# Side-chain recognition in a minibinder for ribosomal protein bS6

The target is bacterial small ribosomal subunit protein bS6: MNTYETVLIASSKLADNSVLDLQKKIETVLNKHQGKITQWDDWGNRKLSYKIKKENTGHYVCMNYTASPTVIRELEQSLKFNDDILKYLTIRLKGEKQ

The starting binder has 83 residues: QKRIRAFLENRALRQRALVLLLLLYEPILEEEAPERVLSEEEFEKIMERLYNDKEEFKKRYERYAKKNGIDYKEADEIFKELQ

Computed backbone of the complex, before any changes:
Amino acid sequence: MNTYETVLIASSKLADNSVLDLQKKIETVLNKHQGKITQWDDWGNRKLSYKIKKENTGHYVCMNYTASPTVIRELEQSLKFNDDILKYLTIRLKGEKQ
Amino acid sequence: QKRIRAFLENRALRQRALVLLLLLYEPILEEEAPERVLSEEEFEKIMERLYNDKEEFKKRYERYAKKNGIDYKEADEIFKELQ
């Protein structure tokens, strides 16, 4: 089990309950192998430095979570193919012991 | 540089750096780090390069933005976060 931090930008056209649906989808993927979200920070809409998929605004979320190597690959595929996610980037952290 | 290590150890600074890298990843880093999961070591290497070679990466971004019809005036805001 490793610790990760992901920043993602979702389409700003999503309703708030659709962002909650995104969170639940991610939790479902993580829970397949006993991973979990440890923190979910909803940063709200922000102006984008450039247009992504013709949008000038994105909905930023930062999440911290635990995942096995198998689950992290599945999560990455889920994020990659989700049309509501404009961009994402993940770092694997060493500093969390446990 | 010790500033780069602080980006890993301070959550707020790390988050700012991740936003920066997320926005720069396709424009200027796609050939160098195509995967979206970075180790701490990869993160440090990329940040060190961005910090030490700021003007080169700004020029790469400007060329990328010009080629793709992106308004590159906002690039200054991205690179100011490397202060």

The site is a face of the target's β-sheet. Binder helix 2 lies across it, from the acidic Glu5 and Asp41, over nonpolar Val7, Ile9, Trp43, Leu89 and Ile91, to Lys87 and the loop bearing Tyr50. A short binder strand pairs with target Thr90 and Arg92.

All structures and binding outcomes here come from computation, not measurement. Each variant is compared with the template, the best design so far, and mutations are always in the binder.

## Leu21 to Phe, Asp71 to Ala, Glu74 to Phe

Leu21 grazes target Leu89, while Asp71 and Glu74 meet target Ser49, the former only lightly. The variant is predicted to underperform the template. Phe21 rests against Leu89, but Ala71 and Phe74 offer Ser49 little, perhaps because a hydroxyl prefers polar partners.

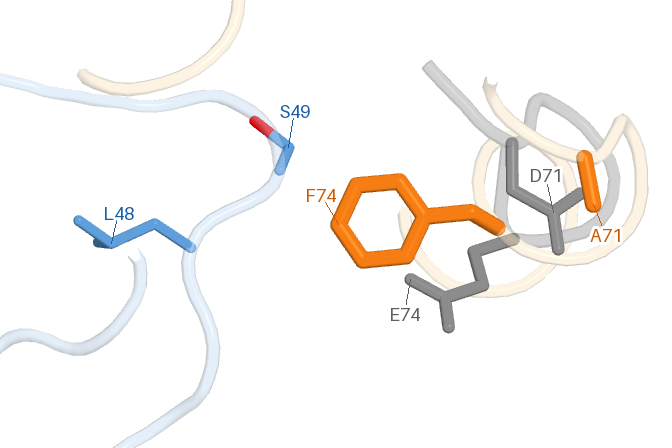
Glu74 to Phe and Asp71 to Ala near target Leu48 and Ser49, with the old binder overlaid on the new pose, old side chains gray, new ones orange and target residues blue. These views use one predicted model apiece and draw its polar contacts as dashes; the text goes by what most predictions agree on, which may be fewer bonds.

## Leu23 to Pro, Glu26 to Ile, Val37 to Ile

Leu23 contacts target Tyr50, Glu26 forms a salt bridge with target Lys87, and Val37 meets target Tyr4, Glu76 and Thr90. Given these mutations, binding is expected to fall short of the template's. Ile26 cannot pair with the lysine's charge, and Ile37 loses Tyr4. Pro23 keeps Tyr50 but may strain the helix.

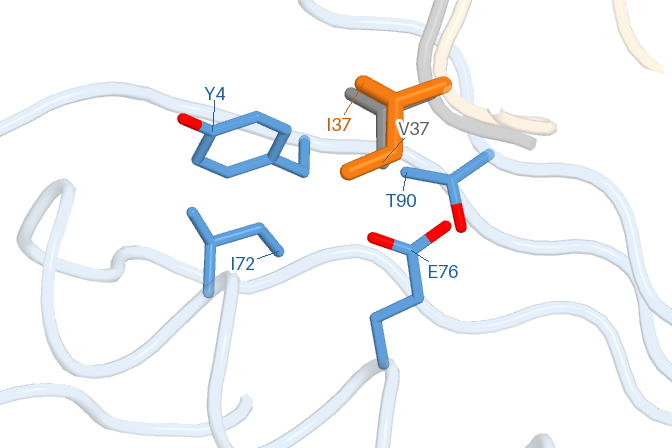
Val37 to Ile beside target Tyr4, Ile72, Glu76 and Thr90.

## Gln15 to Arg, Glu35 to Gly

Gln15 lies against target Trp43 and Cys62; Glu35 has no stable partner. What the pair does, in the prediction, is boost binding, and this variant becomes the template.

Arg15 keeps those contacts, adds salt bridges to target Glu5 and Asp41, and hydrogen-bonds to target Asn64, taking over from binder Arg11. Arginine plausibly suits a spot where nonpolar surface borders acids, although Gly35, which brushes target Glu76, may contribute.

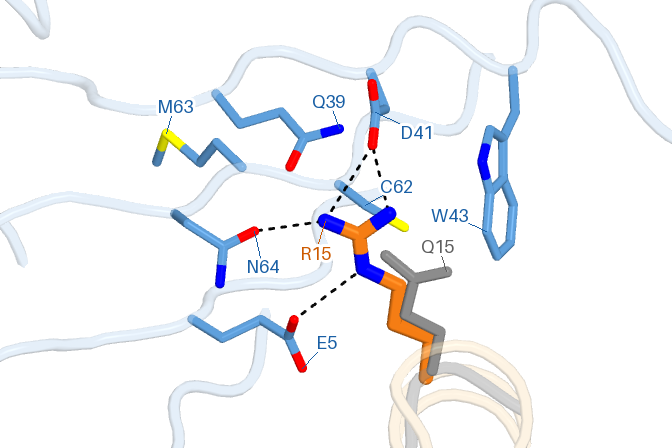
Gln15 to Arg among target Glu5, Asp41, Trp43, Cys62 and Asn64.

## Arg15 to Met, Arg36 to Gln

Arg15 holds that polar network, while Arg36 contacts target Tyr88 and Leu89 and bonds backbone to backbone with target Thr90. The changes sharply decrease predicted affinity. Met15 preserves the packing but not the polar bonds, and Gln36 loses the backbone bond. Either loss could be responsible.

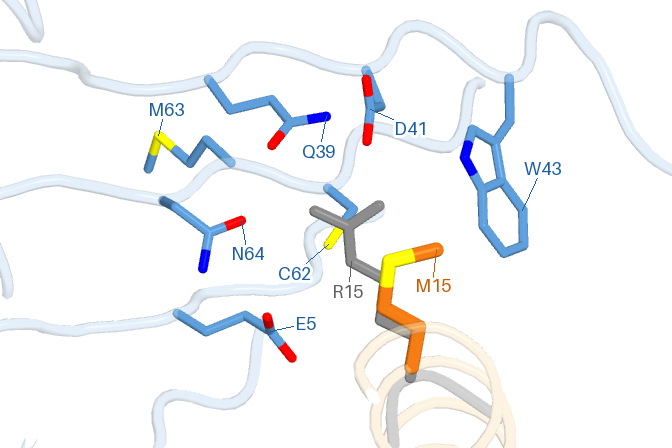
Arg15 to Met among target Glu5, Asp41, Trp43, Cys62 and Asn64.

## Leu22 to Tyr, Leu24 to Ile, Glu26 to Asp

Leu22 nestles among target Ile9, Lys87, Tyr88 and Leu89; Leu24 skims target Ser49, and Glu26 pairs with Lys87. These mutations are predicted to leave the binder holding far less tightly. Asp26 retains the salt bridge and Ile24 gives up little, but Tyr22 keeps only Leu89, suggesting that its ring fits poorly.

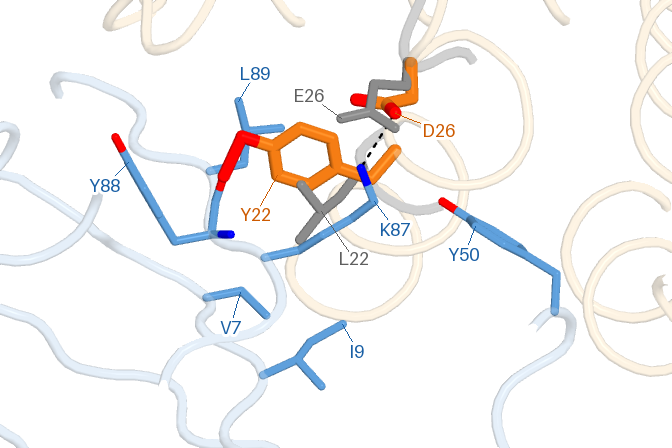
Leu22 to Tyr and Glu26 to Asp near target Ile9, Lys87, Tyr88 and Leu89.

## Leu22 to Glu, Leu29 to Ile, Val37 to Ile

Leu22 occupies the same niche, Leu29 touches target Leu89, and Val37 touches target Thr90. If we introduce these mutations, we expect much looser binding. The pose shifts: Ile37 gains contacts, Ile29 loses its partner, and Glu22 hardly engages. A carboxylate is likely unwelcome on this largely nonpolar patch.

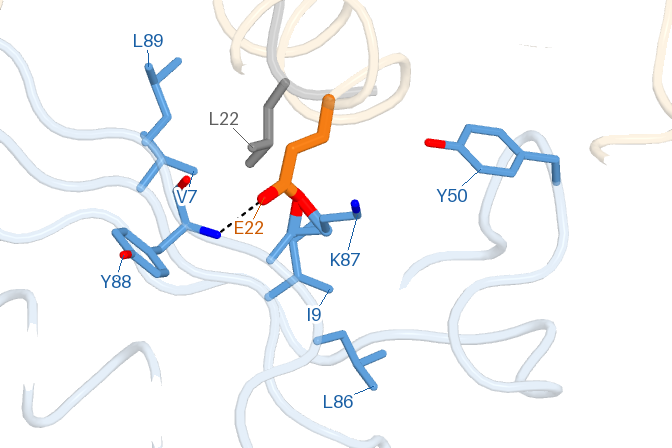
Leu22 to Glu near target Ile9, Tyr50, Lys87 and Leu89.

## Arg11 to Ser, Arg36 to Leu

Arg11 hydrogen-bonds to target Gln39 and touches target Gln98; Arg36 bonds to the target's Thr90 backbone. In the model, the variant underperforms the template. Ser11 seems too short to reach the target. Leu36, like Gln36, loses the backbone bond, so arginine may help position this loop.

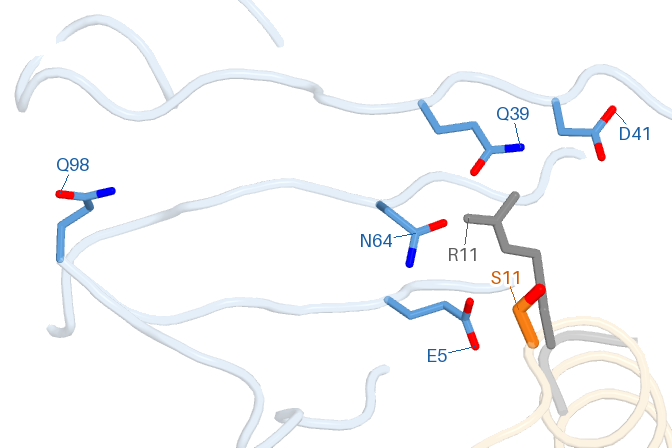
Arg11 to Ser near target Glu5, Gln39, Asp41 and Gln98.

## Glu26 to Val, Glu41 to Gln

These glutamates form salt bridges with target Lys87 and Lys94, respectively. With both replaced, the variant is expected to fall short of the template. Val26 loses contact and Gln41 only brushes Lys94, pointing to lost charge pairing as the cost.

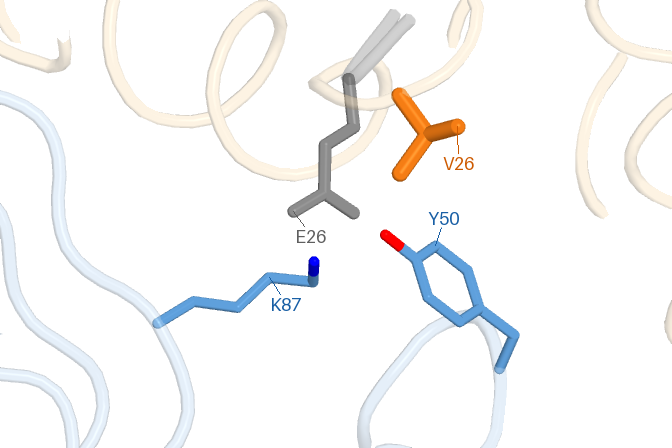
Glu26 to Val near target Tyr50 and Lys87.

## Leu38 to Ile, Glu41 to Arg, Asn68 to Phe

Leu38 touches target Leu89 and pairs with the backbone of target Thr90 and Arg92. Glu41 bridges to target Lys94, and Asn68 meets target Tyr50. The predicted effect is to reduce binding greatly. Ile38 keeps the pairing but trades Leu89 for target Ile91, and Phe68 stays on Tyr50. Arg41 loses Lys94, possibly through charge repulsion.

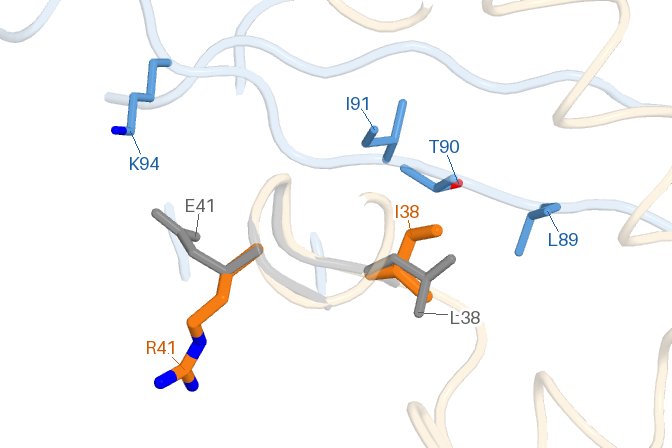
Leu38 to Ile and Glu41 to Arg beside target Leu89, Thr90, Ile91 and Lys94.

## Asn10 to Asp, Glu41 to Pro

Asn10 has no lasting target contact, while Glu41 pairs with target Lys94. The changes decrease computed affinity. Neither new residue engages the target; proline removes the salt bridge and may also disturb helix 3.

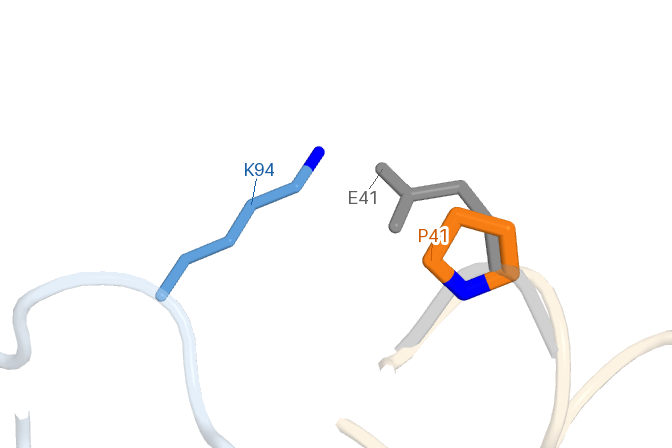
Glu41 to Pro near target Lys94.

## Arg11 to Gln, Leu38 to Phe, Phe43 to Val

Arg11 bonds to target Gln39, Leu38 touches target Leu89, and Phe43 leans on target Ile91. With these mutations, the binder is predicted to hold the target less tightly. Those contacts all survive, and Gln11 adds target Asn64, so the direct contacts explain little. Nearby, binder Leu18 and Leu29 lose Leu89, hinting at disturbed packing.

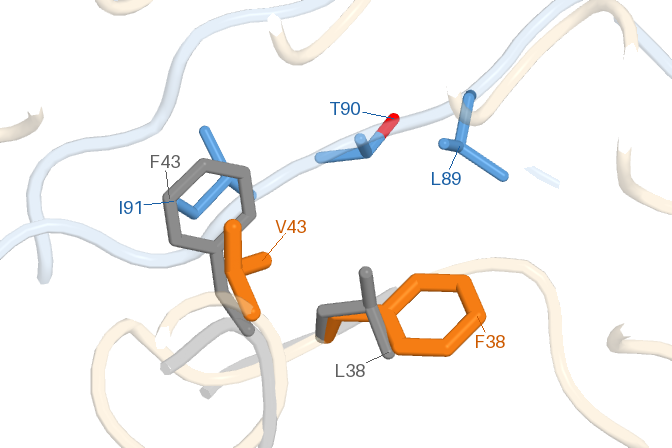
Leu38 to Phe and Phe43 to Val beside target Leu89, Thr90 and Ile91.

## Leu18 to Asn, Leu38 to Val, Glu74 to Asp

Leu18 covers target Val7, Leu89 and Ile91; Leu38 also touches Leu89, and Glu74 hydrogen-bonds to target Ser49. Introducing these mutations gives much looser predicted binding. Asn18 and Val38 both lose Leu89, and Asp74 no longer reaches Ser49. Burying a polar amide among nonpolar residues is a likely part of the penalty.

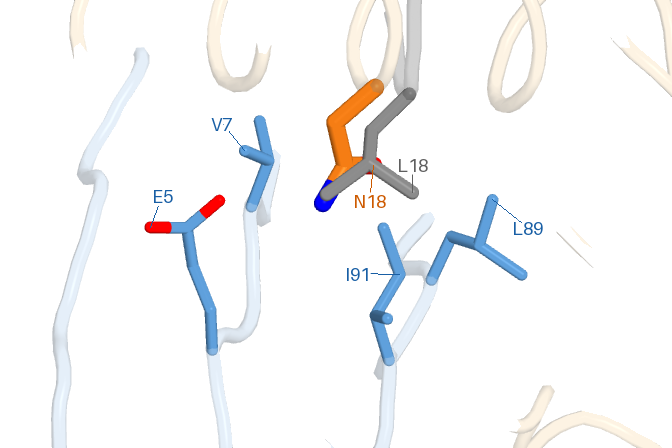
Leu18 to Asn among target Glu5, Val7, Leu89 and Ile91.

## Val19 to Ala, Leu29 to Gln

Val19 rests against target Tyr60, and Leu29 against target Leu89. The modelled variant underperforms the template. Ala19 touches target Trp43 instead, and Gln29 finds no stable partner. Reduced hydrophobic coverage may be the cause.

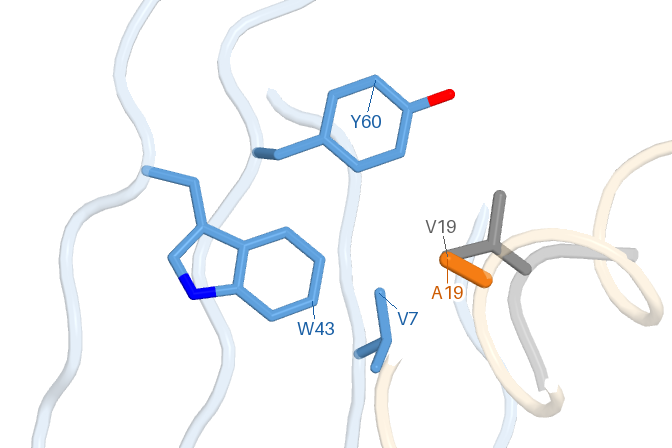
Val19 to Ala near target Val7, Trp43 and Tyr60.

## Arg14 to His, Tyr64 to Arg

Arg14 forms a salt bridge with target Glu5 and lies along target Ile91 and Leu93; Tyr64 grazes target Tyr50. Given these mutations, binding is expected to fall far below the template's. His14 keeps only a hydrogen bond to Glu5, presumably lacking arginine's reach and charge. Arg64 still grazes Tyr50 but might unsettle the binder's fold.

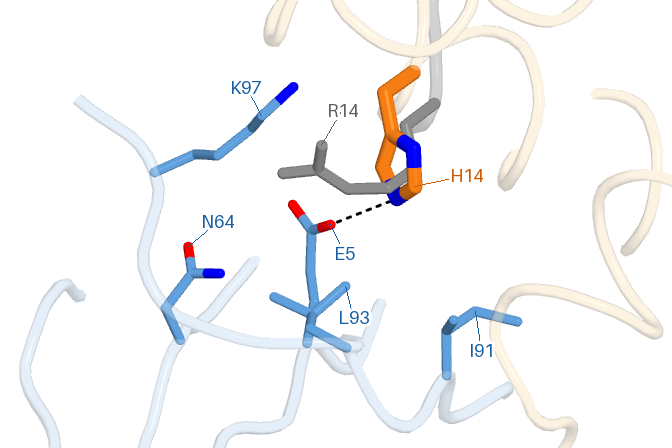
Arg14 to His near target Glu5, Ile91 and Leu93.

## Glu9 to Lys, Lys45 to Asp, Tyr64 to Phe

Glu9 skims target Lys97, Lys45 has no stable target partner, and Tyr64 grazes target Tyr50. What these mutations do, by prediction, is boost binding, and the variant becomes the template.

Lys9 and Asp45 make no lasting target contact, and Phe64 remains marginal. Binder Glu40 gains a backbone bond to target Arg92, but some packing is lost elsewhere, so the contacts do not clearly explain the gain.

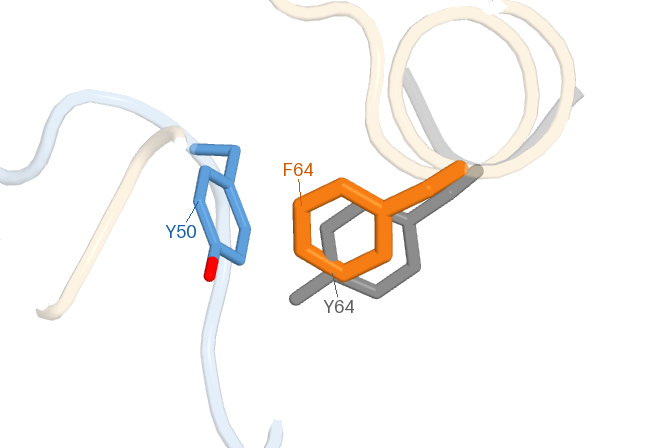
Tyr64 to Phe near target Tyr50.

## Arg3 to Glu, Asp71 to Ser

Both are loop residues without stable target contacts. The changes sharply decrease predicted affinity. The replacements also stay clear of the target, so any effect is presumably indirect, perhaps through the fold or overall charge.

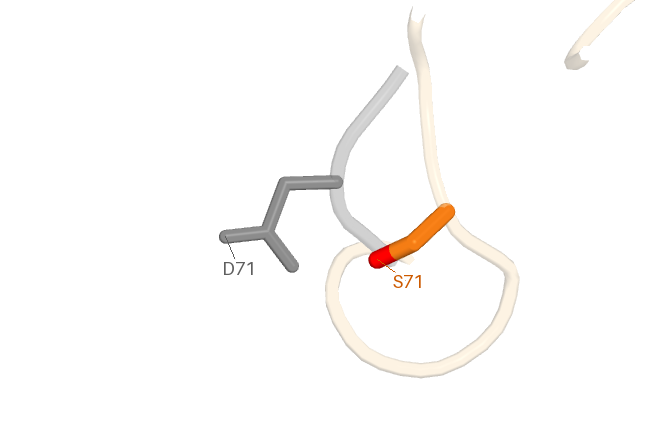
Asp71 to Ser, with no target residue close enough to draw.

## The resulting design

The best design carries Gln15 to Arg and Glu35 to Gly, together with Glu9 to Lys, Lys45 to Asp and Tyr64 to Phe. It is predicted to bind far better than the starting binder, with a confidently modelled interface.

Its sequence is: QKRIRAFLKNRALRRRALVLLLLLYEPILEEEAPGRVLSEEEFEDIMERLYNDKEEFKKRYERFAKKNGIDYKEADEIFKELQ

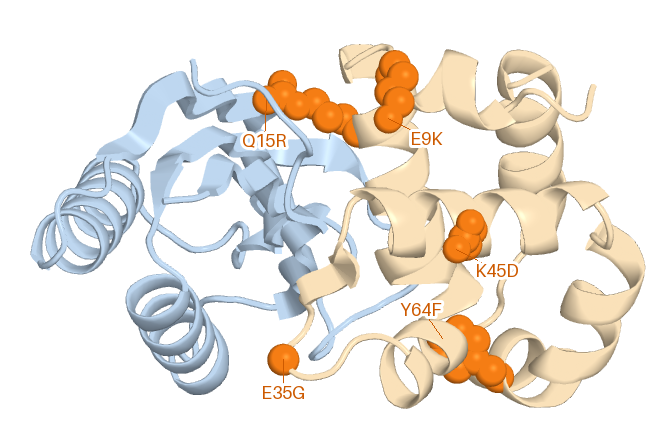
The final complex, with the target pale blue, the binder pale orange and side chains that differ from the start as orange spheres.

## What bS6 asks of a binder

Because the mutations come in groups, individual preferences are inferences. The predictions favor arginines at binder positions 11, 14 and 15, facing the target's acidic Glu5 and Asp41. They favor leucines at 18, 22 and 29 and valine at 19 over the nonpolar sheet, especially around target Leu89.

At the margins, they favor binder Glu26 opposite target Lys87, Glu74 at target Ser49, and Glu41 near target Lys94, although that last salt bridge does not persist in the final model. Binder Arg36, Leu38 and Glu40 supply the backbone pairing with target Thr90 and Arg92.

They disfavor polar or oversized residues in the nonpolar center, shortened or neutralized charged side chains, and proline in the contacting helices. Even residues away from the interface, such as binder Arg3 and Asp71, may not be free to change.